# Editing a nanobody against an Odoribacter S1 motif protein

The target is an S1 motif domain-containing protein from Odoribacter.

Target sequence: MKGFEICINDAAPIVAMTDSLVTLIISVGYADGDDMHIGGMDSKSNHLIWMNKKMSLGDKIKVRVREIDIASPLHMRYPSDREEMKKEYYKLKKKLEEEGKL

Starting nanobody, numbered sequentially along the chain like the target: DVQLQESGGGSVQAGGSLTLSCTASGLVSRILSSGWYRQAPGKERELIATIVLGDITKYKDSVQGRFIITRDNTGDNTKSTVTLQMNRLKPEDTAVYYCNTWDYKRYTHTWGQGTRVTVSS

Folding the sequences together gives this model.
Amino acid sequence: MKGFEICINDAAPIVAMTDSLVTLIISVGYADGDDMHIGGMDSKSNHLIWMNKKMSLGDKIKVRVREIDIASPLHMRYPSDREEMKKEYYKLKKKLEEEGKL
Amino acid sequence: DVQLQESGGGSVQAGGSLTLSCTASGLVSRILSSGWYRQAPGKERELIATIVLGDITKYKDSVQGRFIITRDNTGDNTKSTVTLQMNRLKPEDTAVYYCNTWDYKRYTHTWGQGTRVTVSS
Repeated sequence: MKGFEICINDAAPIVAMTDSLVTLIISVGYADGDDMHIGGMDSKSNHLIWMNKKMSLGDKIKVRVREIDIASPLHMRYPSDREEMKKEYYKLKKKLEEEGKL
Repeated sequence: DVQLQESGGGSVQAGGSLTLSCTASGLVSRILSSGWYRQAPGKERELIATIVLGDITKYKDSVQGRFIITRDNTGDNTKSTVTLQMNRLKPEDTAVYYCNTWDYKRYTHTWGQGTRVTVSS
């Protein structure tokens, strides 16, 4: 599948690929400081993160779009909001059971 | 932090249209994706539409071709508005609709309070 191969300052490449969307965000001048974000979303609407990096003056980034078979390991995979809402429902239910109200 | 204000719900007859709005304020520059969820009585909340980076969209099959999600990114870096245009509404679209945003730096979701949509046959 298509994805990004990303090299920062001649370091080993990060290879980002998913079955839906890969995103690269590079920003300068924001109040939160300068950033690079390598992430994406899969077909189940999970948020995927390979890297969040603070950018410094002089940083060099090389990006290639290519066919990728195997992505680099994720830093984080965060479930969709539906799954998070289920967790919140069961958390409240458990709290009420522990208090003897159910 | 981001705060959300939803509007545009109400009652409509089958075949009609409604437009929902969700205005985000606060740290809106970190919103990577926004979405609309709905919850019908006695059912689980479901994700029905997502917009990423303001123009990349995904829909649940049950709303594909009838609902259109858009995000207005013009002019104002303190507010962001996400819109759901709902066309050819059916009674099974009756639900409370929630907007949601994802902050890609904090790994957090923010939820609206919900707006009711009622579609009568």

All structures and binding effects here are computational predictions, not experimental measurements.

## 1. Tyr104→Gln

Replacing Tyr104 in the binder's CDR3 with glutamine lowers predicted affinity. The tyrosine lies against target Ile25 and His37, whereas the variant cannot be placed reliably on the target. Glutamine's polar amide may be a poor substitute for that packing surface. The starting sequence remains the working design.

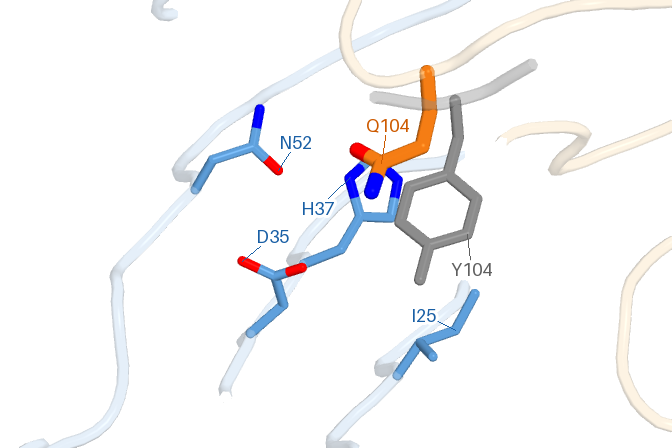
Tyr104→Gln near target Ile25, Asp35, His37 and Asn52, with the old side chain gray, the new one orange and target residues blue. Throughout, dashed lines are the polar contacts of just the one model drawn; the text goes by what most predictions agree on, which may be fewer bonds.

## 2. Ser34→Ala

Predicted binding is essentially unchanged by Ser34→Ala in CDR1. Neither residue touches the target consistently, so removing the hydroxyl sacrifices no evident interaction. Ser34 stays.

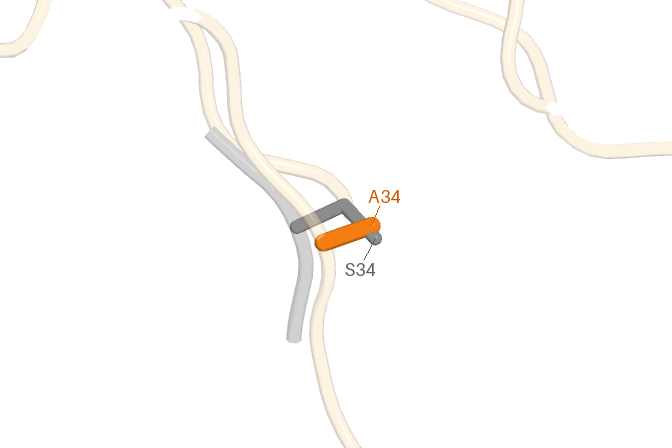
Ser34→Ala, with no target residue near enough to draw.

## 3. Tyr107→Thr

Tyr107→Thr in CDR3 is computed to be neutral. Tyrosine packs against target Ile49 and Met76 and hydrogen-bonds to Asn52, while the smaller threonine keeps only Ile49. Elsewhere, binder Lys105 gains a hydrogen bond to the backbone of target Asp32, and binder Tyr37 stops packing against target Asp81. Either the changes offset each other or the lost contacts contribute little. Tyr107 is retained.

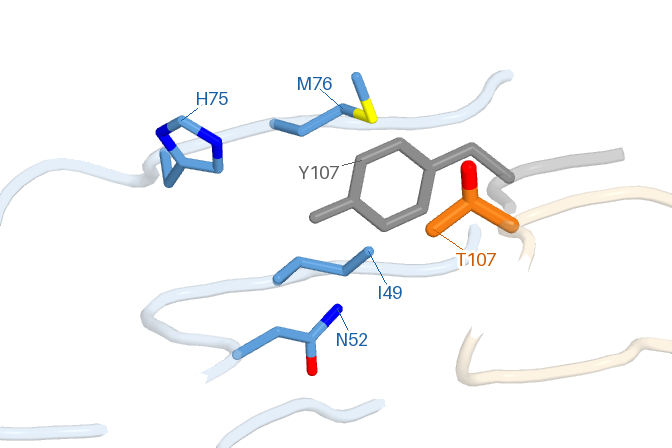
Tyr107→Thr beside target Ile49, Asn52, His75 and Met76.

## 4. Leu53→Glu

With Leu53→Glu in CDR2, predicted affinity holds about level. Leucine rests on target Thr23 and Ile25, and the charged glutamate finds no lasting partner. This suggests that leucine's contribution is modest, but the edit offers no gain and is dropped.

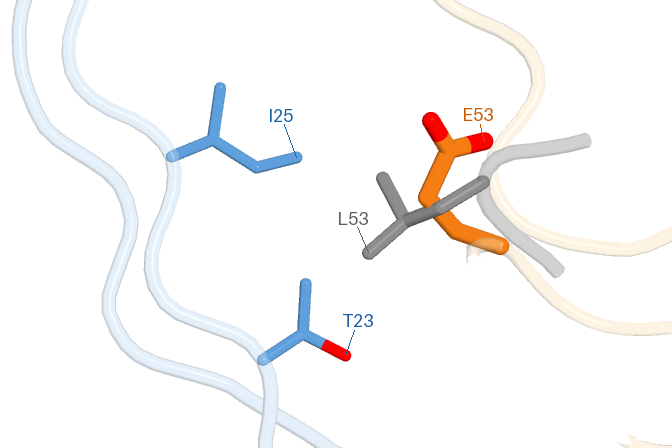
Leu53→Glu near target Thr23 and Ile25.

## 5. Tyr107→Trp

Tyr107→Trp makes little difference to predicted binding. The larger ring keeps target Ile49 and Met76 and adds His75, but loses the hydrogen bond to Asn52. Binder Tyr37 also shifts its packing from target Asp81 to Met85. So far, neither shrinking nor enlarging residue 107 helps, and tyrosine stays.

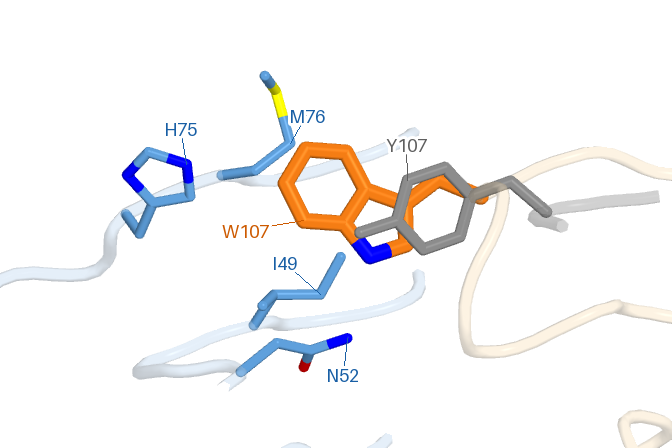
Tyr107→Trp among target Ile49, Asn52, His75 and Met76.

## 6. Leu32→Tyr

Predicted affinity rises with Leu32→Tyr in CDR1. Leucine only grazes target Ile25 and His37. Tyrosine packs against Thr23, Gly40, Met41 and His47, and hydrogen-bonds to Thr23. Because glycine has no side chain, Gly40 plausibly leaves room for a ring on this strand surface, while tyrosine's hydroxyl suits a polar neighbor.

Binder Ser33 also gains a hydrogen bond to target His47, although binder Tyr37 and Thr50 lose their packing against target Asp81 and Met41, respectively. Tyr32 enters the working design.

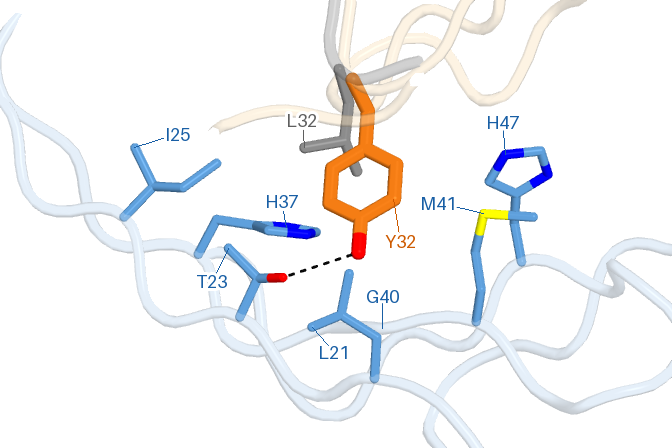
Leu32→Tyr with target Leu21, Thr23, Ile25, His37, Gly40, Met41 and His47.

## 7. His109→Asp

His109→Asp in CDR3 is computed to be favorable. In the working design, histidine merely brushes target His47, Pro79 and Ser80. Aspartate packs against Tyr78 and hydrogen-bonds to it, a natural pairing of a carboxylate with a tyrosine.

Binder Glu44 also forms a salt bridge with target Lys86, and binder Trp102 reaches target Ile49, while Ser33 loses its bond to target His47. The benefit may therefore come partly from a resettling of the whole interface. Asp109 is carried forward.

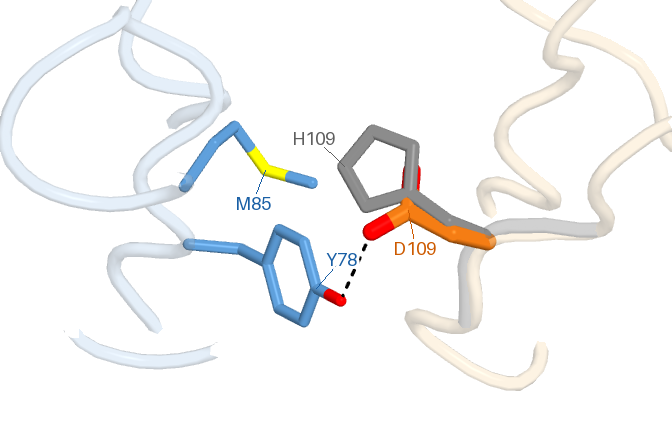
His109→Asp near target Tyr78 and Met85, with the old binder overlaid on the new pose.

## 8. Tyr32→Leu

Reverting Tyr32 to leucine makes predicted binding much weaker. The tyrosine now packs against target Thr23, Ile25, Gly40 and His47 and still hydrogen-bonds to Thr23. With leucine, no dependable binding arrangement emerges. Asp109 apparently cannot compensate, which points to Tyr32 as an anchor. The working design keeps it.

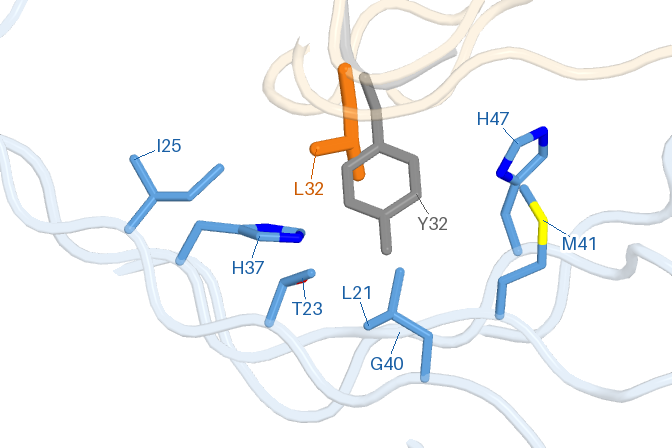
Tyr32→Leu with target Leu21, Thr23, Ile25, His37, Gly40, Met41 and His47.

## 9. Tyr104→Ile

The predicted effect of Tyr104→Ile is negative. Tyrosine spans target Ile25 and His37, and its backbone now hydrogen-bonds to Asn52. Isoleucine keeps only His37, perhaps because it is short and branches close to the backbone.

Binder Asp109 loses its hold on target Tyr78, and binder Tyr37 loses a hydrogen bond to the backbone of target Ser80. New contacts from binder Ser33, Tyr107 and Trp111 evidently do not make up the difference. Hydrophobicity alone seems insufficient here, and Tyr104 stays.

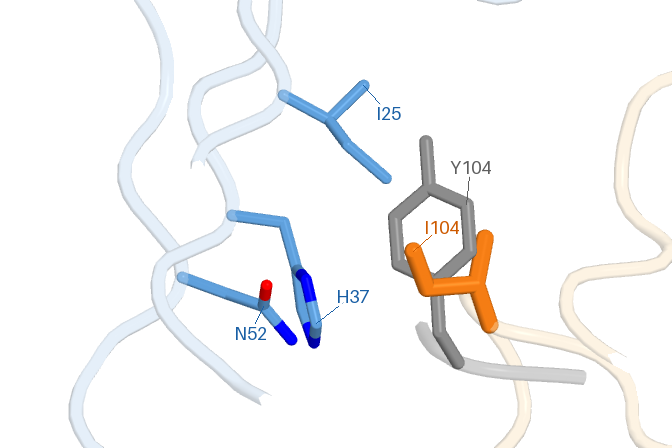
Tyr104→Ile beside target Ile25, His37 and Asn52.

## 10. Ile56→Phe

Ile56→Phe in CDR2 strengthens predicted binding. Both side chains pack against target Leu21, but a flat aromatic ring may cover it more fully. Binder Thr50 also regains its contact with target Met41. An edit can thus help without giving the edited residue any new partner. Phe56 joins Tyr32 and Asp109 in the working design.

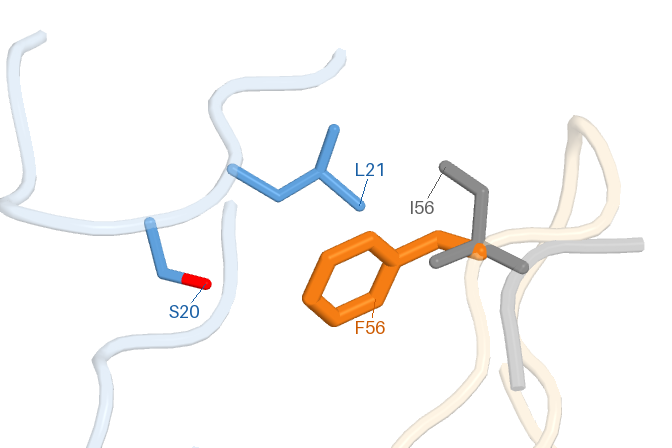
Ile56→Phe next to target Ser20 and Leu21.

## 11. Tyr104→Lys

Tyr104→Lys leaves predicted affinity about the same. Lysine preserves the packing against target Ile25 and His37 and the backbone hydrogen bond to Asn52, though binder Lys105 stops packing against target Asp35. Lysine's long hydrocarbon stem may stand in for the ring. Taken with glutamine and isoleucine, which are tested in earlier backgrounds, this suggests a need for both reach and nonpolar surface. Tyr104 is kept.

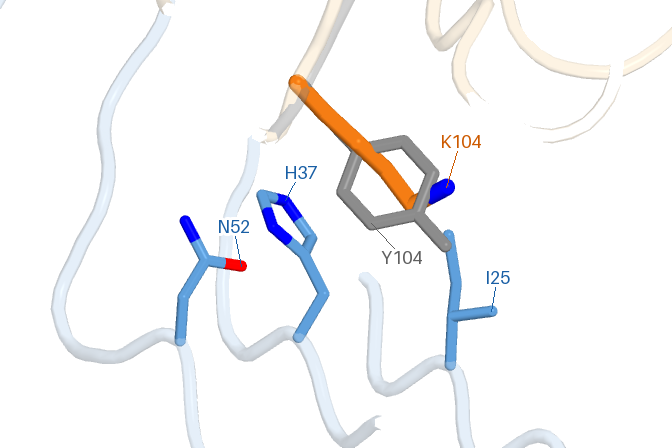
Tyr104→Lys beside target Ile25, His37 and Asn52.

## 12. Thr50→Gly

By the model, the variant with Thr50→Gly in CDR2 is less likely to bind. Threonine packs against target Met41, and glycine has no side chain to do so. The edit may leave a gap or loosen the binder's backbone, and a new salt bridge from binder Lys60 to target Asp81 does not recover the loss. Thr50 remains.

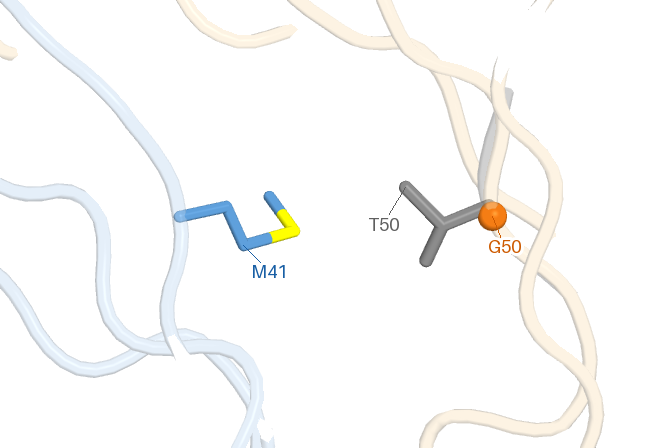
Thr50→Gly near target Met41.

## 13. Tyr107→Lys

Predicted affinity falls with Tyr107→Lys. Tyrosine now contacts target Ile49, His75 and Met76 and hydrogen-bonds to Asn52. Lysine keeps only Ile49 of these and adds Tyr78. Binder Tyr104 loses its backbone bond to target Asn52, and binder Leu47 and Lys105 lose packing, despite new contacts from Leu53 and Lys105.

Threonine also gives up Met76 and Asn52, without penalty in the starting design, so those losses are an incomplete explanation. A positive charge may suit this largely nonpolar patch poorly. The edit is discarded.

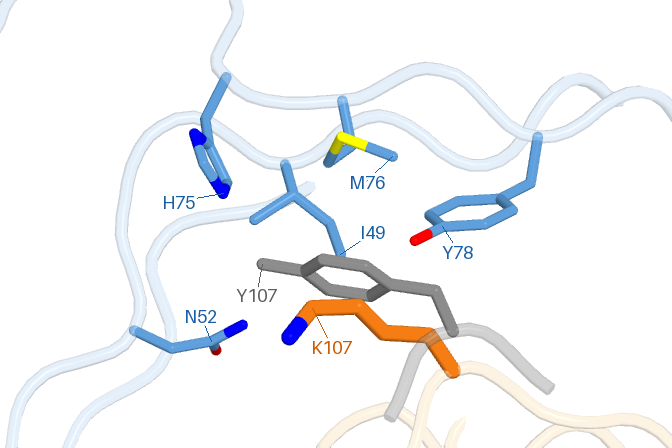
Tyr107→Lys among target Ile49, Asn52, His75, Met76 and Tyr78.

## 14. Tyr32→Ser

Tyr32→Ser is computed to be unfavorable. Serine hardly reaches target Ile25 and loses tyrosine's contacts with Thr23, Gly40 and His47. Binder Trp102 also leaves target Ile49, while binder Leu53 and Tyr107 gain contacts with target Thr23 and His75, respectively.

A hydroxyl without the ring is apparently not enough, just as leucine's nonpolar bulk is not. The contacts do not explain why serine costs less than leucine. Tyr32 stays.

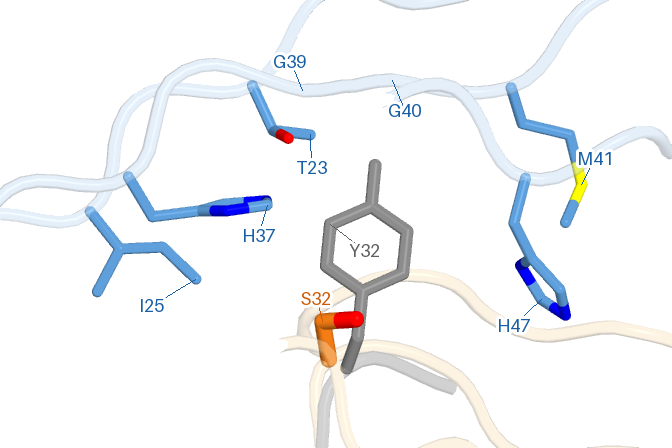
Tyr32→Ser with target Thr23, Ile25, His37, Gly39, Gly40, Met41 and His47.

## 15. Asp55→Ser

The predicted effect of Asp55→Ser in CDR2 is negligible. Neither side chain engages the target steadily, so the charge seems dispensable. Binder Tyr32 adds packing against target His37, and binder Leu53 against target Thr23, showing that extra contacts need not improve a design. Asp55 is retained.

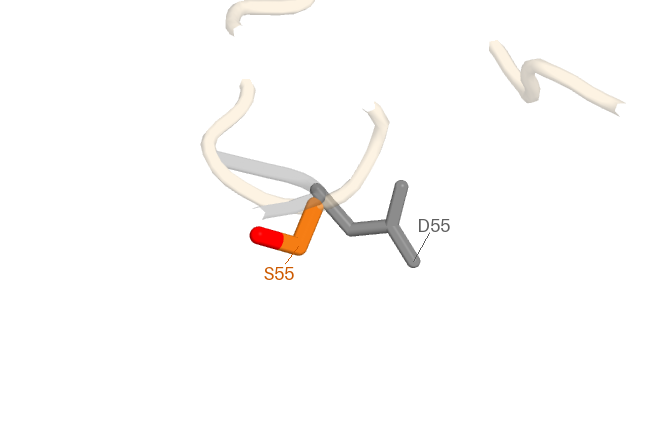
Asp55→Ser, with no target residue close enough to show.

## 16. Ser33→Leu

Predicted affinity falls sharply with Ser33→Leu in CDR1. Serine only skims target His47, yet the leucine variant yields no trustworthy model of the complex. The bulkier side chain may crowd the interface or displace the neighboring Tyr32. A lightly contacting residue does not always have room to grow, and Ser33 stays.

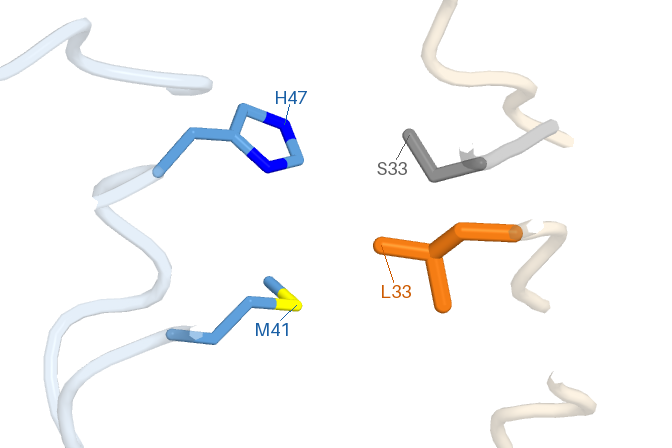
Ser33→Leu near target Met41 and His47.

## The resulting design

The best design combines Leu32→Tyr, Ile56→Phe and His109→Asp. Its predicted binding is much stronger than that of the starting nanobody, and its interface is modelled with moderate confidence.

Final sequence: DVQLQESGGGSVQAGGSLTLSCTASGLVSRIYSSGWYRQAPGKERELIATIVLGDFTKYKDSVQGRFIITRDNTGDNTKSTVTLQMNRLKPEDTAVYYCNTWDYKRYTDTWGQGTRVTVSS

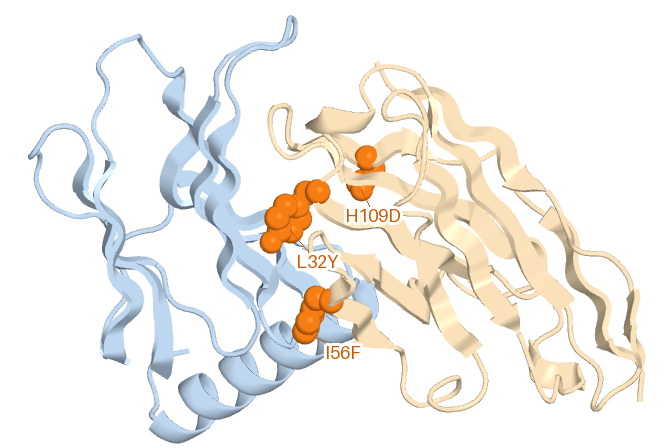
The final complex, with the target pale blue, the binder pale orange and the side chains that differ from the start as orange spheres.

## What this target wants from a binder

The predictions favor broad packing across the target's strands, supported by well-placed hydrogen bonds. The clearest preference is for tyrosine at binder position 32, covering target Thr23, Ile25, Gly40 and His47 and bonding to Thr23. In CDR2, they favor phenylalanine at 56 against target Leu21 and threonine at 50 against target Met41.

In CDR3, aspartate at 109 suits target Tyr78. Position 104 does best with a long side chain, tyrosine or lysine, spanning target Ile25 and His37. Position 107, beside target Ile49, accepts uncharged residues of varied size. Binder Trp102 also packs against the target, and binder Arg30, Glu44 and Lys105 form salt bridges with target Asp32, Lys86 and Asp35, respectively, but no edit tests these residues.

The substitutions tried at binder positions 34, 53 and 55 matter little. The predictions argue against leucine or serine at 32, leucine at 33, glycine at 50, glutamine or isoleucine at 104, and lysine at 107.